# Designing a minibinder for a putative gamma-glutamylcyclotransferase

The target was a putative gamma-glutamylcyclotransferase from Nitzschia inconspicua.

Target sequence: MKSSTATPTSVPPIFVYGTLMNSQVVSVLLNRSWPPTIDDVSVQPARLYGYSRHPVKNCVFPAIVPSTNAAGFVNGMLVAENILTPAEMDMMDWYESDEYNRVTVPVNILGGDSCNKDSIMAQVYVWRDDLTSHLELDQEWSYDRFCEKDLEWYLDHTVRPCRADMERRGLTDPTS

Starting minibinder sequence: QTEKERAKEITKEIREKLPKDLSKEEIKELIRKIKEILNNSSDFHGFFRLYFRLEEALYRQEQ

This is the structural model for those sequences.
């Protein structure tokens, strides 16, 4: 069979470190099961060096900024290449909005075969430098605390309404 | 274009005030302002995140 079709656009890996680490948040936002498969490579633990993670003032979600400590790091999850569709990346950009810049950085996969890997280039949402005053820089953000205390409220009042808004705007229909 | 300029002004006001200690009444007033823009079919990318931050701030005040 002779192929004349263009190769689909590749969706790069993305490192998530905040509310998008939560499977319920992503499932609601994207309207599908998350993680999408039961394997150890599609969505896996990872670490980003050179950044620190802080609460956003008066909010339940975090942001990262370059760390003042060279040994600083953030634990999170790496979503592998092509697990998200291009439309789903656009929805992530809509969800994170204009308070973050999406940048490409090296991240280290945790666990697995460490003899072959130093880092993988992934995209990550980094808080805008001009909004640093919005962060509680003297505190660390706790994922476990978010899940225990704020997740149910956040799903009902932020994530589901955000999904509904994206649907009204036609941002979630891949066939359109 | 007047609507676009008003949206920019409200966005700037909210971003300047969000990191401060706002009263419940101040938060509600900012929510009122941003809802007016959202209801008028603004496509300004950021309004929903700012709206959610204001609702979140109100939630935190009521805890």
């Amino acid at each position: 069979m002779k192929s004349s079709t263009a190769t689909p656009t590749s969706v790069p890996p993305i490192f998530v470190y905040g509310t998008l680490m939560n499977s319920q948040v992503v499932s609601v936002l994207l309207n599908r099961s998350w993680p999408p498969t039961i394997d150890d490579v599609s969505v896996q633990p990872a670490r980003l060096y050179g950044y620190s993670r802080h609460p956003v003032k008066n909010c339940v979600f975090p942001a990262i900024v370059p760390s003042t400590n060279a040994a600083g790091f953030v634990n999170g999850m790496l979503v592998a290449e092509n697990i998200l569709t291009p439309a789903e990346m656009d929805m992530m950009d809509w969800y994170e909005s204009d308070e973050y810049n999406r940048v490409t950085v090296p991240v280290n996969i945790l666990g697995g075969d460490s003899c072959n890997k130093d880092s993988i280039m992934a995209q990550v949402y980094v808080w805008r430098d001009d909004l640093t005053s919005h962060l509680e820089l003297d505190q660390e953000w706790s994922y476990d605390r978010f899940c225990e205390k704020d997740l149910e409220w956040y799903l009902d009042h932020t994530v589901r309404p955000c999904r509904a808004d994206m649907e009204r705007r036609g941002l979630t229909d891949p066939t359109s | 274009q007047t609507e676009k300029e008003r949206a920019k002004e409200i966005t700037k006001e909210i971003r300047e005030k969000l990191p401060k200690d706002l009263s419940k009444e101040e938060i509600k007033e900012l929510i009122r302002k941003i809802k007016e823009i959202l209801n008028n079919s603004s496509d300004f990318h950021g309004f929903f995140r700012l709206y959610f931050r204001l609702e979140e701030a109100l939630y935190r005040q009521e805890q």

All structures and binding outcomes here were predicted by computer, and none was measured.

Round 1. Under Arg53Gln/Tyr59Ile, the predicted interface became far weaker. In the binder's third helix, Arg53 had formed a salt bridge with target Glu99 and a hydrogen bond to His134, while Tyr59 had rested against target Val60 and Trp153 and hydrogen-bonded to Asp150. The variant could not be placed reliably on the target. Losing either the charge or the aromatic ring could have been responsible.

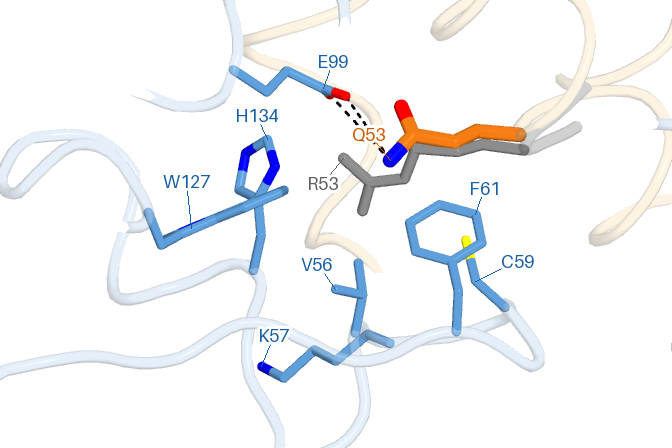
Arg53Gln near target Cys59, Phe61, Glu99 and His134, with the old side chain gray, the new one orange and target residues blue. The close-ups each come from a single predicted structure, whose polar contacts are dashed; the description keeps to bonds found in a majority of the models.

Round 2. Predicted affinity for the Gly46Lys variant went down. Gly46, early in the third helix, had only grazed target Ser97 and Asp98. Lysine leaned against Asp98 and made a backbone hydrogen bond to Ser97, so the contacts alone did not explain the loss.

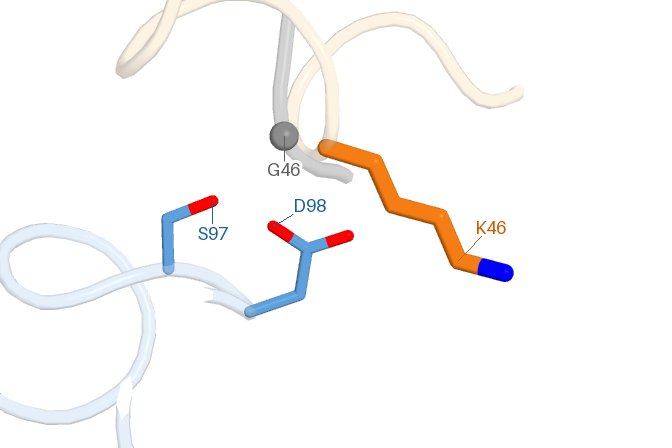
Gly46Lys beside target Ser97 and Asp98.

Round 3. With Arg49Pro, the binder was predicted to bind far more weakly than the running best. Arg49, also in the third helix, had touched target Phe61 and Ser97, hydrogen-bonded to the Tyr95 backbone and paired with Glu96. Proline kept only the Ser97 contact. It has neither the reach nor the charge for this acidic patch, and it may also have strained the helix.

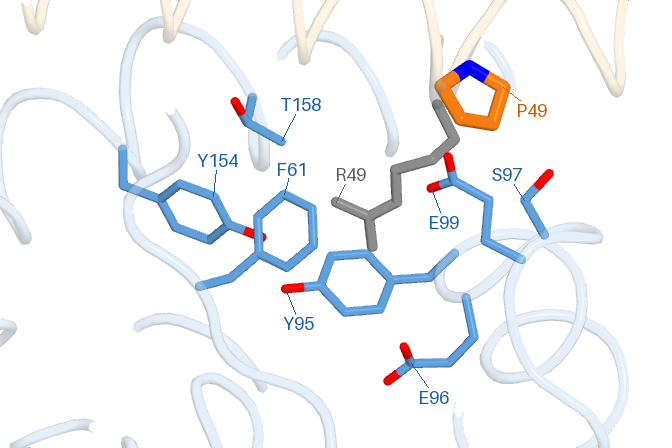
Arg49Pro with target Phe61, Tyr95, Glu96 and Ser97.

Round 4. The binding prediction for Glu56Gln was a gain, and this variant became the running best. Glutamine kept the glutamate's third-helix contacts with target Cys59, Phe61, Trp153 and the Val60 backbone, and added a contact with Tyr154 and a hydrogen bond to Thr158. Binder Arg49 also gained a salt bridge to target Glu99. A neutral amide, able to donate and accept hydrogen bonds, probably suited these aromatic surroundings better than a negative charge.

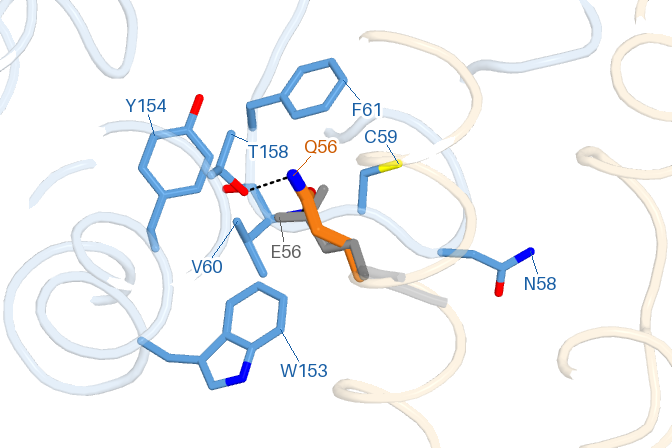
Glu56Gln among target Val60, Phe61, Trp153, Tyr154 and Thr158.

Round 5. Following Pro19Thr, the binder was expected to hold the target about as strongly as before. Pro19, in the loop after the first helix, lay against target His134. Threonine kept that contact and also reached Ser133, with no evident benefit, so proline stayed.

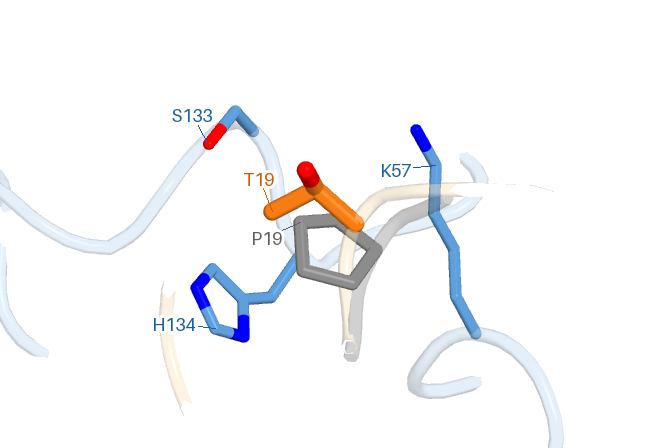
Pro19Thr next to target Ser133 and His134.

Round 6. Under Asp43Asn, the modelled interface became neither clearly stronger nor weaker. In the loop before the binder's third helix, a salt bridge to target Arg169 gave way to a hydrogen bond with the same residue. A neutral polar partner seemed sufficient, though the substitution was not kept.

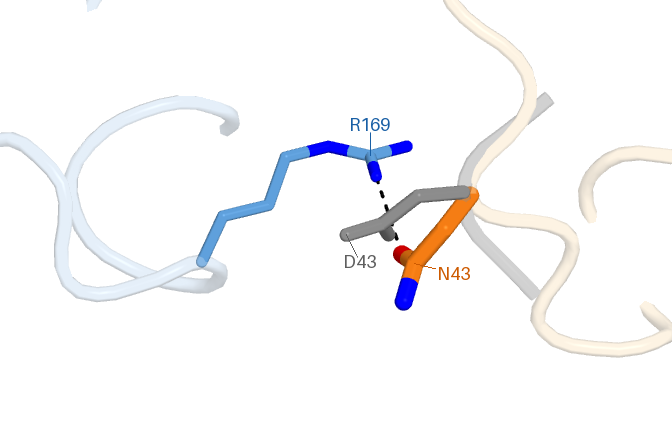
Asp43Asn facing target Arg169.

Round 7. Predicted affinity for the Arg60Lys variant stayed about the same. Near the end of the binder's third helix, both side chains hydrogen-bonded to the backbone of target Cys59. Lysine also nestled against Asn58, Cys59 and Val60, but either basic residue appeared to serve, and arginine remained.

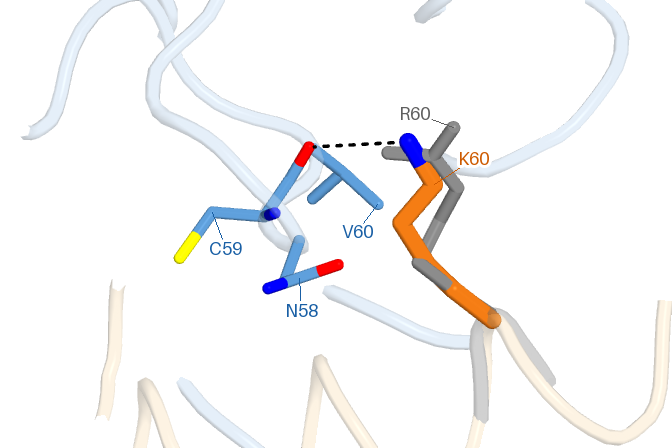
Arg60Lys alongside target Asn58, Cys59 and Val60.

Round 8. The Leu18Met/Tyr59Phe binder was predicted to bind far more weakly than the running best. Methionine, at the end of the first helix, lost Leu18's backbone hydrogen bond to target Asn58. Phenylalanine still met target Trp153 but lost Tyr59's contact with Val60 and its hydrogen bonds to Asp150 and the Lys149 backbone. Binder Gln56 also let go of target Tyr154 and Thr158. The missing hydroxyl was a plausible cause, although Leu18Met could have contributed.

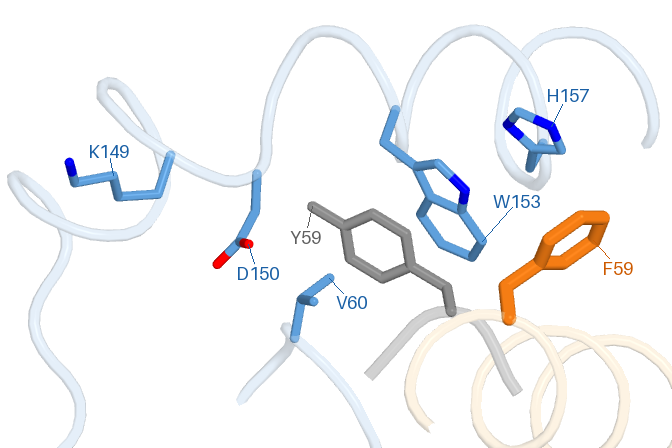
Tyr59Phe with target Val60, Lys149, Asp150 and Trp153.

Round 9. The computed verdict on Phe44Glu/Arg49Lys was a gain, and both substitutions joined Gln56 in the running best. Binder loop position 44 had no lasting target contact before or after. Lys49 kept the contacts with target Phe61 and Ser97 and the salt bridge to Glu99, lost the one to Glu96, and moved its hydrogen bond from the backbone of Tyr95 to that of Glu96. Binder Lys20 gained a backbone hydrogen bond to target Asn58. Lysine preserved the positive charge that proline had removed, but neither substitution could be credited alone.

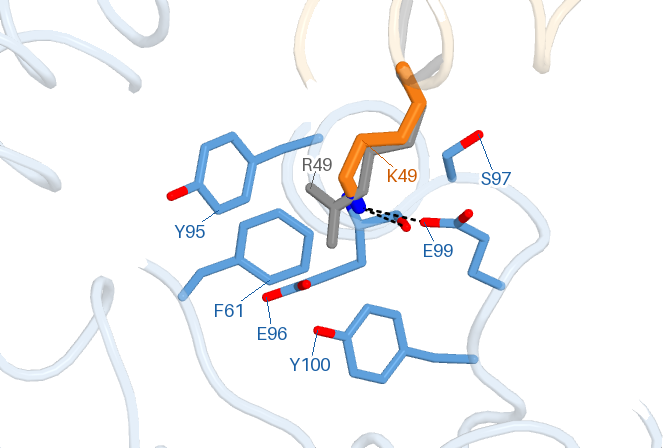
Arg49Lys near target Phe61, Glu96, Ser97 and Glu99.

Round 10. Following Pro19Ala/Glu55Asn, the binder was expected to bind more weakly. Ala19 stayed against target His134 and added a backbone hydrogen bond to Lys57, while neighboring binder Leu18 lost its bond to target Asn58. Position 55, in the third helix, only brushed target Trp153 in either form. A shift in the binder's loop may have been the cost, though threonine at 19 had been tolerated.

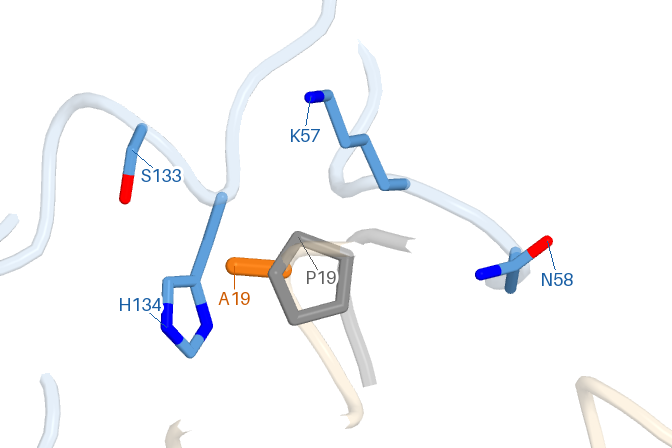
Pro19Ala near target Lys57, Asn58 and His134.

Round 11. Under His45Gln/Glu55Asn, the predicted interface was about as strong as before, and neither substitution was kept. Binder loop residue His45 had rested against target Trp94 and Ser97, whereas glutamine found no consistent partner. Asn55 again skimmed target Trp153, and binder Gln56 lost its hydrogen bond to target Thr158. These contacts seemed dispensable here, and the tolerance of Asn55 hinted that Ala19 had mattered more in round 10.

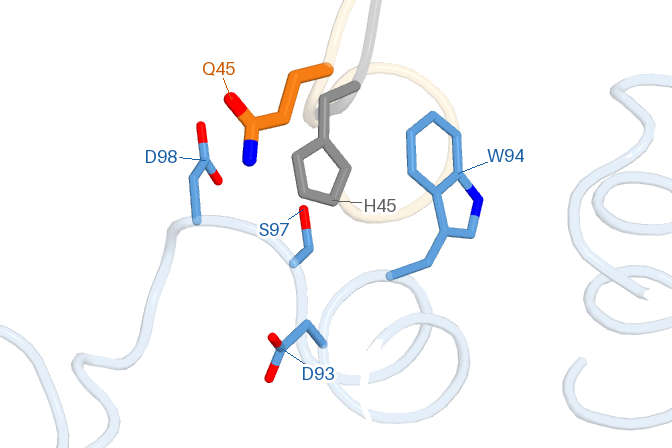
His45Gln beside target Trp94 and Ser97.

Round 12. Predicted affinity for the Phe52Leu/Ala57Arg variant fell sharply. Both positions lie in the third helix. Phe52 had covered target Thr158, Pro161 and Cys162, a surface leucine hardly reached. Arg57 pressed against target Asn58, which lost its hydrogen bonds to the backbones of binder residues 18, 20 and 57. Binder Lys49 also lost its salt bridge to target Glu99. The bulky arginine may have crowded Asn58, but its effect was not isolated.

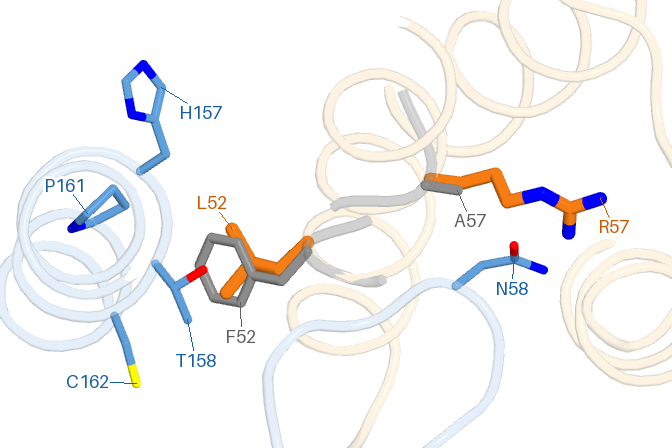
Phe52Leu/Ala57Arg with target Asn58, Thr158, Pro161 and Cys162.

Round 13. With Phe48Tyr/Phe52Asp, the binder was predicted to bind about as strongly as the running best, which stood. In the third helix, Tyr48 kept phenylalanine's contact with target Asp165 but not Arg169. Asp52 gave up target Pro161 and Cys162 and hydrogen-bonded to Thr158. A ring at 52 therefore seemed optional, casting more suspicion on Arg57 in round 12.

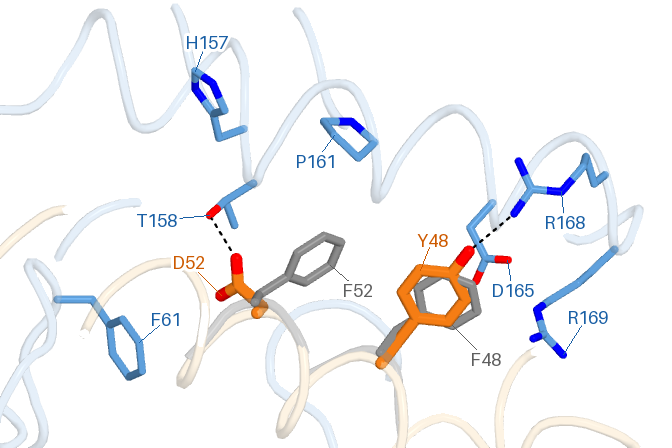
Phe48Tyr/Phe52Asp near target Thr158, Pro161, Asp165 and Arg169.

Round 14. The binding prediction for Phe48His/Phe52Asn was essentially no change, and both phenylalanines stayed. His48 traded packing against target Asp165 and Arg169 for a hydrogen bond to Arg169. Asn52 made only glancing contact with target His157 and Thr158, while binder Glu55 settled against target Trp153 and His157. The new contacts may have offset the lost ones.

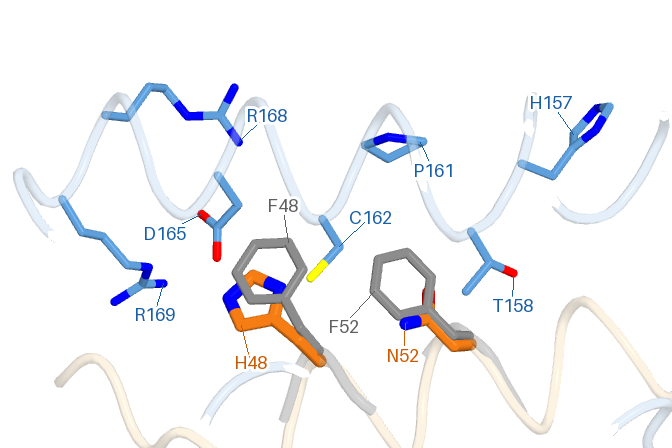
Phe48His/Phe52Asn near target His157, Thr158, Asp165 and Arg169.

Round 15. Following Arg53Lys/Gln56Arg, the binder was expected to bind far more weakly. The original residues had both lain against target Cys59 and Phe61, and the variant yielded no trustworthy binding arrangement. Lysine may not have matched arginine's ability to engage target Glu99 and His134 together, or Arg56 may have been too large and charged for the aromatic site.

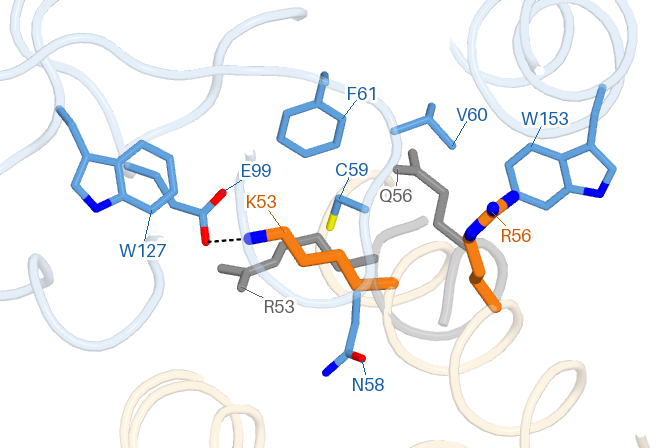
Arg53Lys/Gln56Arg among target Cys59, Phe61, Glu99 and Trp153.

Round 16. Under Arg60Lys, now tried with Glu44 and Lys49 in place, the modelled interface was about as strong as before. Lysine again kept the hydrogen bond to the target's Cys59 backbone and added contacts with Asn58 through Val60. As in round 7, arginine was retained.

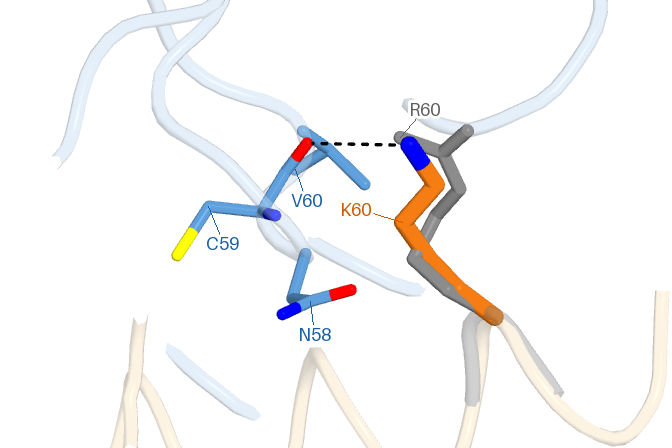
Arg60Lys with target Asn58, Cys59 and Val60.

Round 17. Predicted affinity for the Phe52His/Arg53Leu variant dropped steeply. His52 stayed against target Pro161 and hydrogen-bonded to the His157 backbone. Leu53 kept target Phe61 but lost Cys59, Glu99 and His134, and binder Arg15 lost its links to Glu99 and His134 too. Since position 52 had accepted other polar residues, losing Arg53 was the likelier cause.

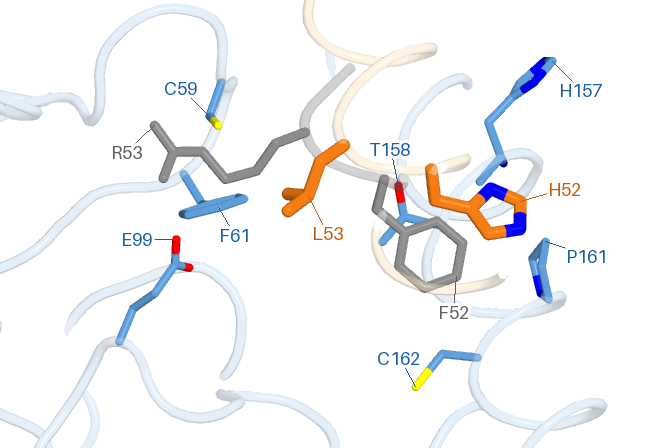
Phe52His/Arg53Leu with target Phe61, Glu99, His157 and Pro161.

The best design came from round 9. It carried Phe44Glu/Arg49Lys/Glu56Gln and was predicted to bind far more strongly than the start, with a confidently modelled interface.

Best design sequence: QTEKERAKEITKEIREKLPKDLSKEEIKELIRKIKEILNNSSDEHGFFKLYFRLEQALYRQEQ

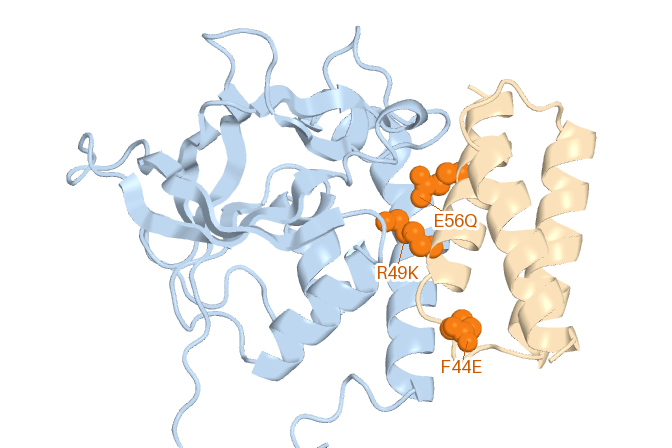
The whole complex, with the target pale blue, the binder pale orange and side chains that differ from the start as orange spheres.

For this target, the predictions favored an interface carried by the binder's third helix. They favored positive side chains facing target Glu99: lysine or arginine at binder position 49 and arginine at 53, supported by Arg15 from the first helix. At 56 they preferred neutral glutamine to glutamate among the target's aromatic rings. At 59 they favored tyrosine, whose ring met target Trp153 and whose hydroxyl could reach Asp150. Every variant replacing Arg53 or Tyr59 was predicted to be far weaker, though each carried a second substitution.

The predictions left room for polar alternatives at binder positions 43, 45, 48, 52 and 55, threonine at 19 and lysine at 60. They argued against proline at 49 and lysine at 46. Less certainly, they disfavored arginine at 56 or 57 and changes at 18 or 19 that disturbed the backbone hydrogen bonds to target Asn58.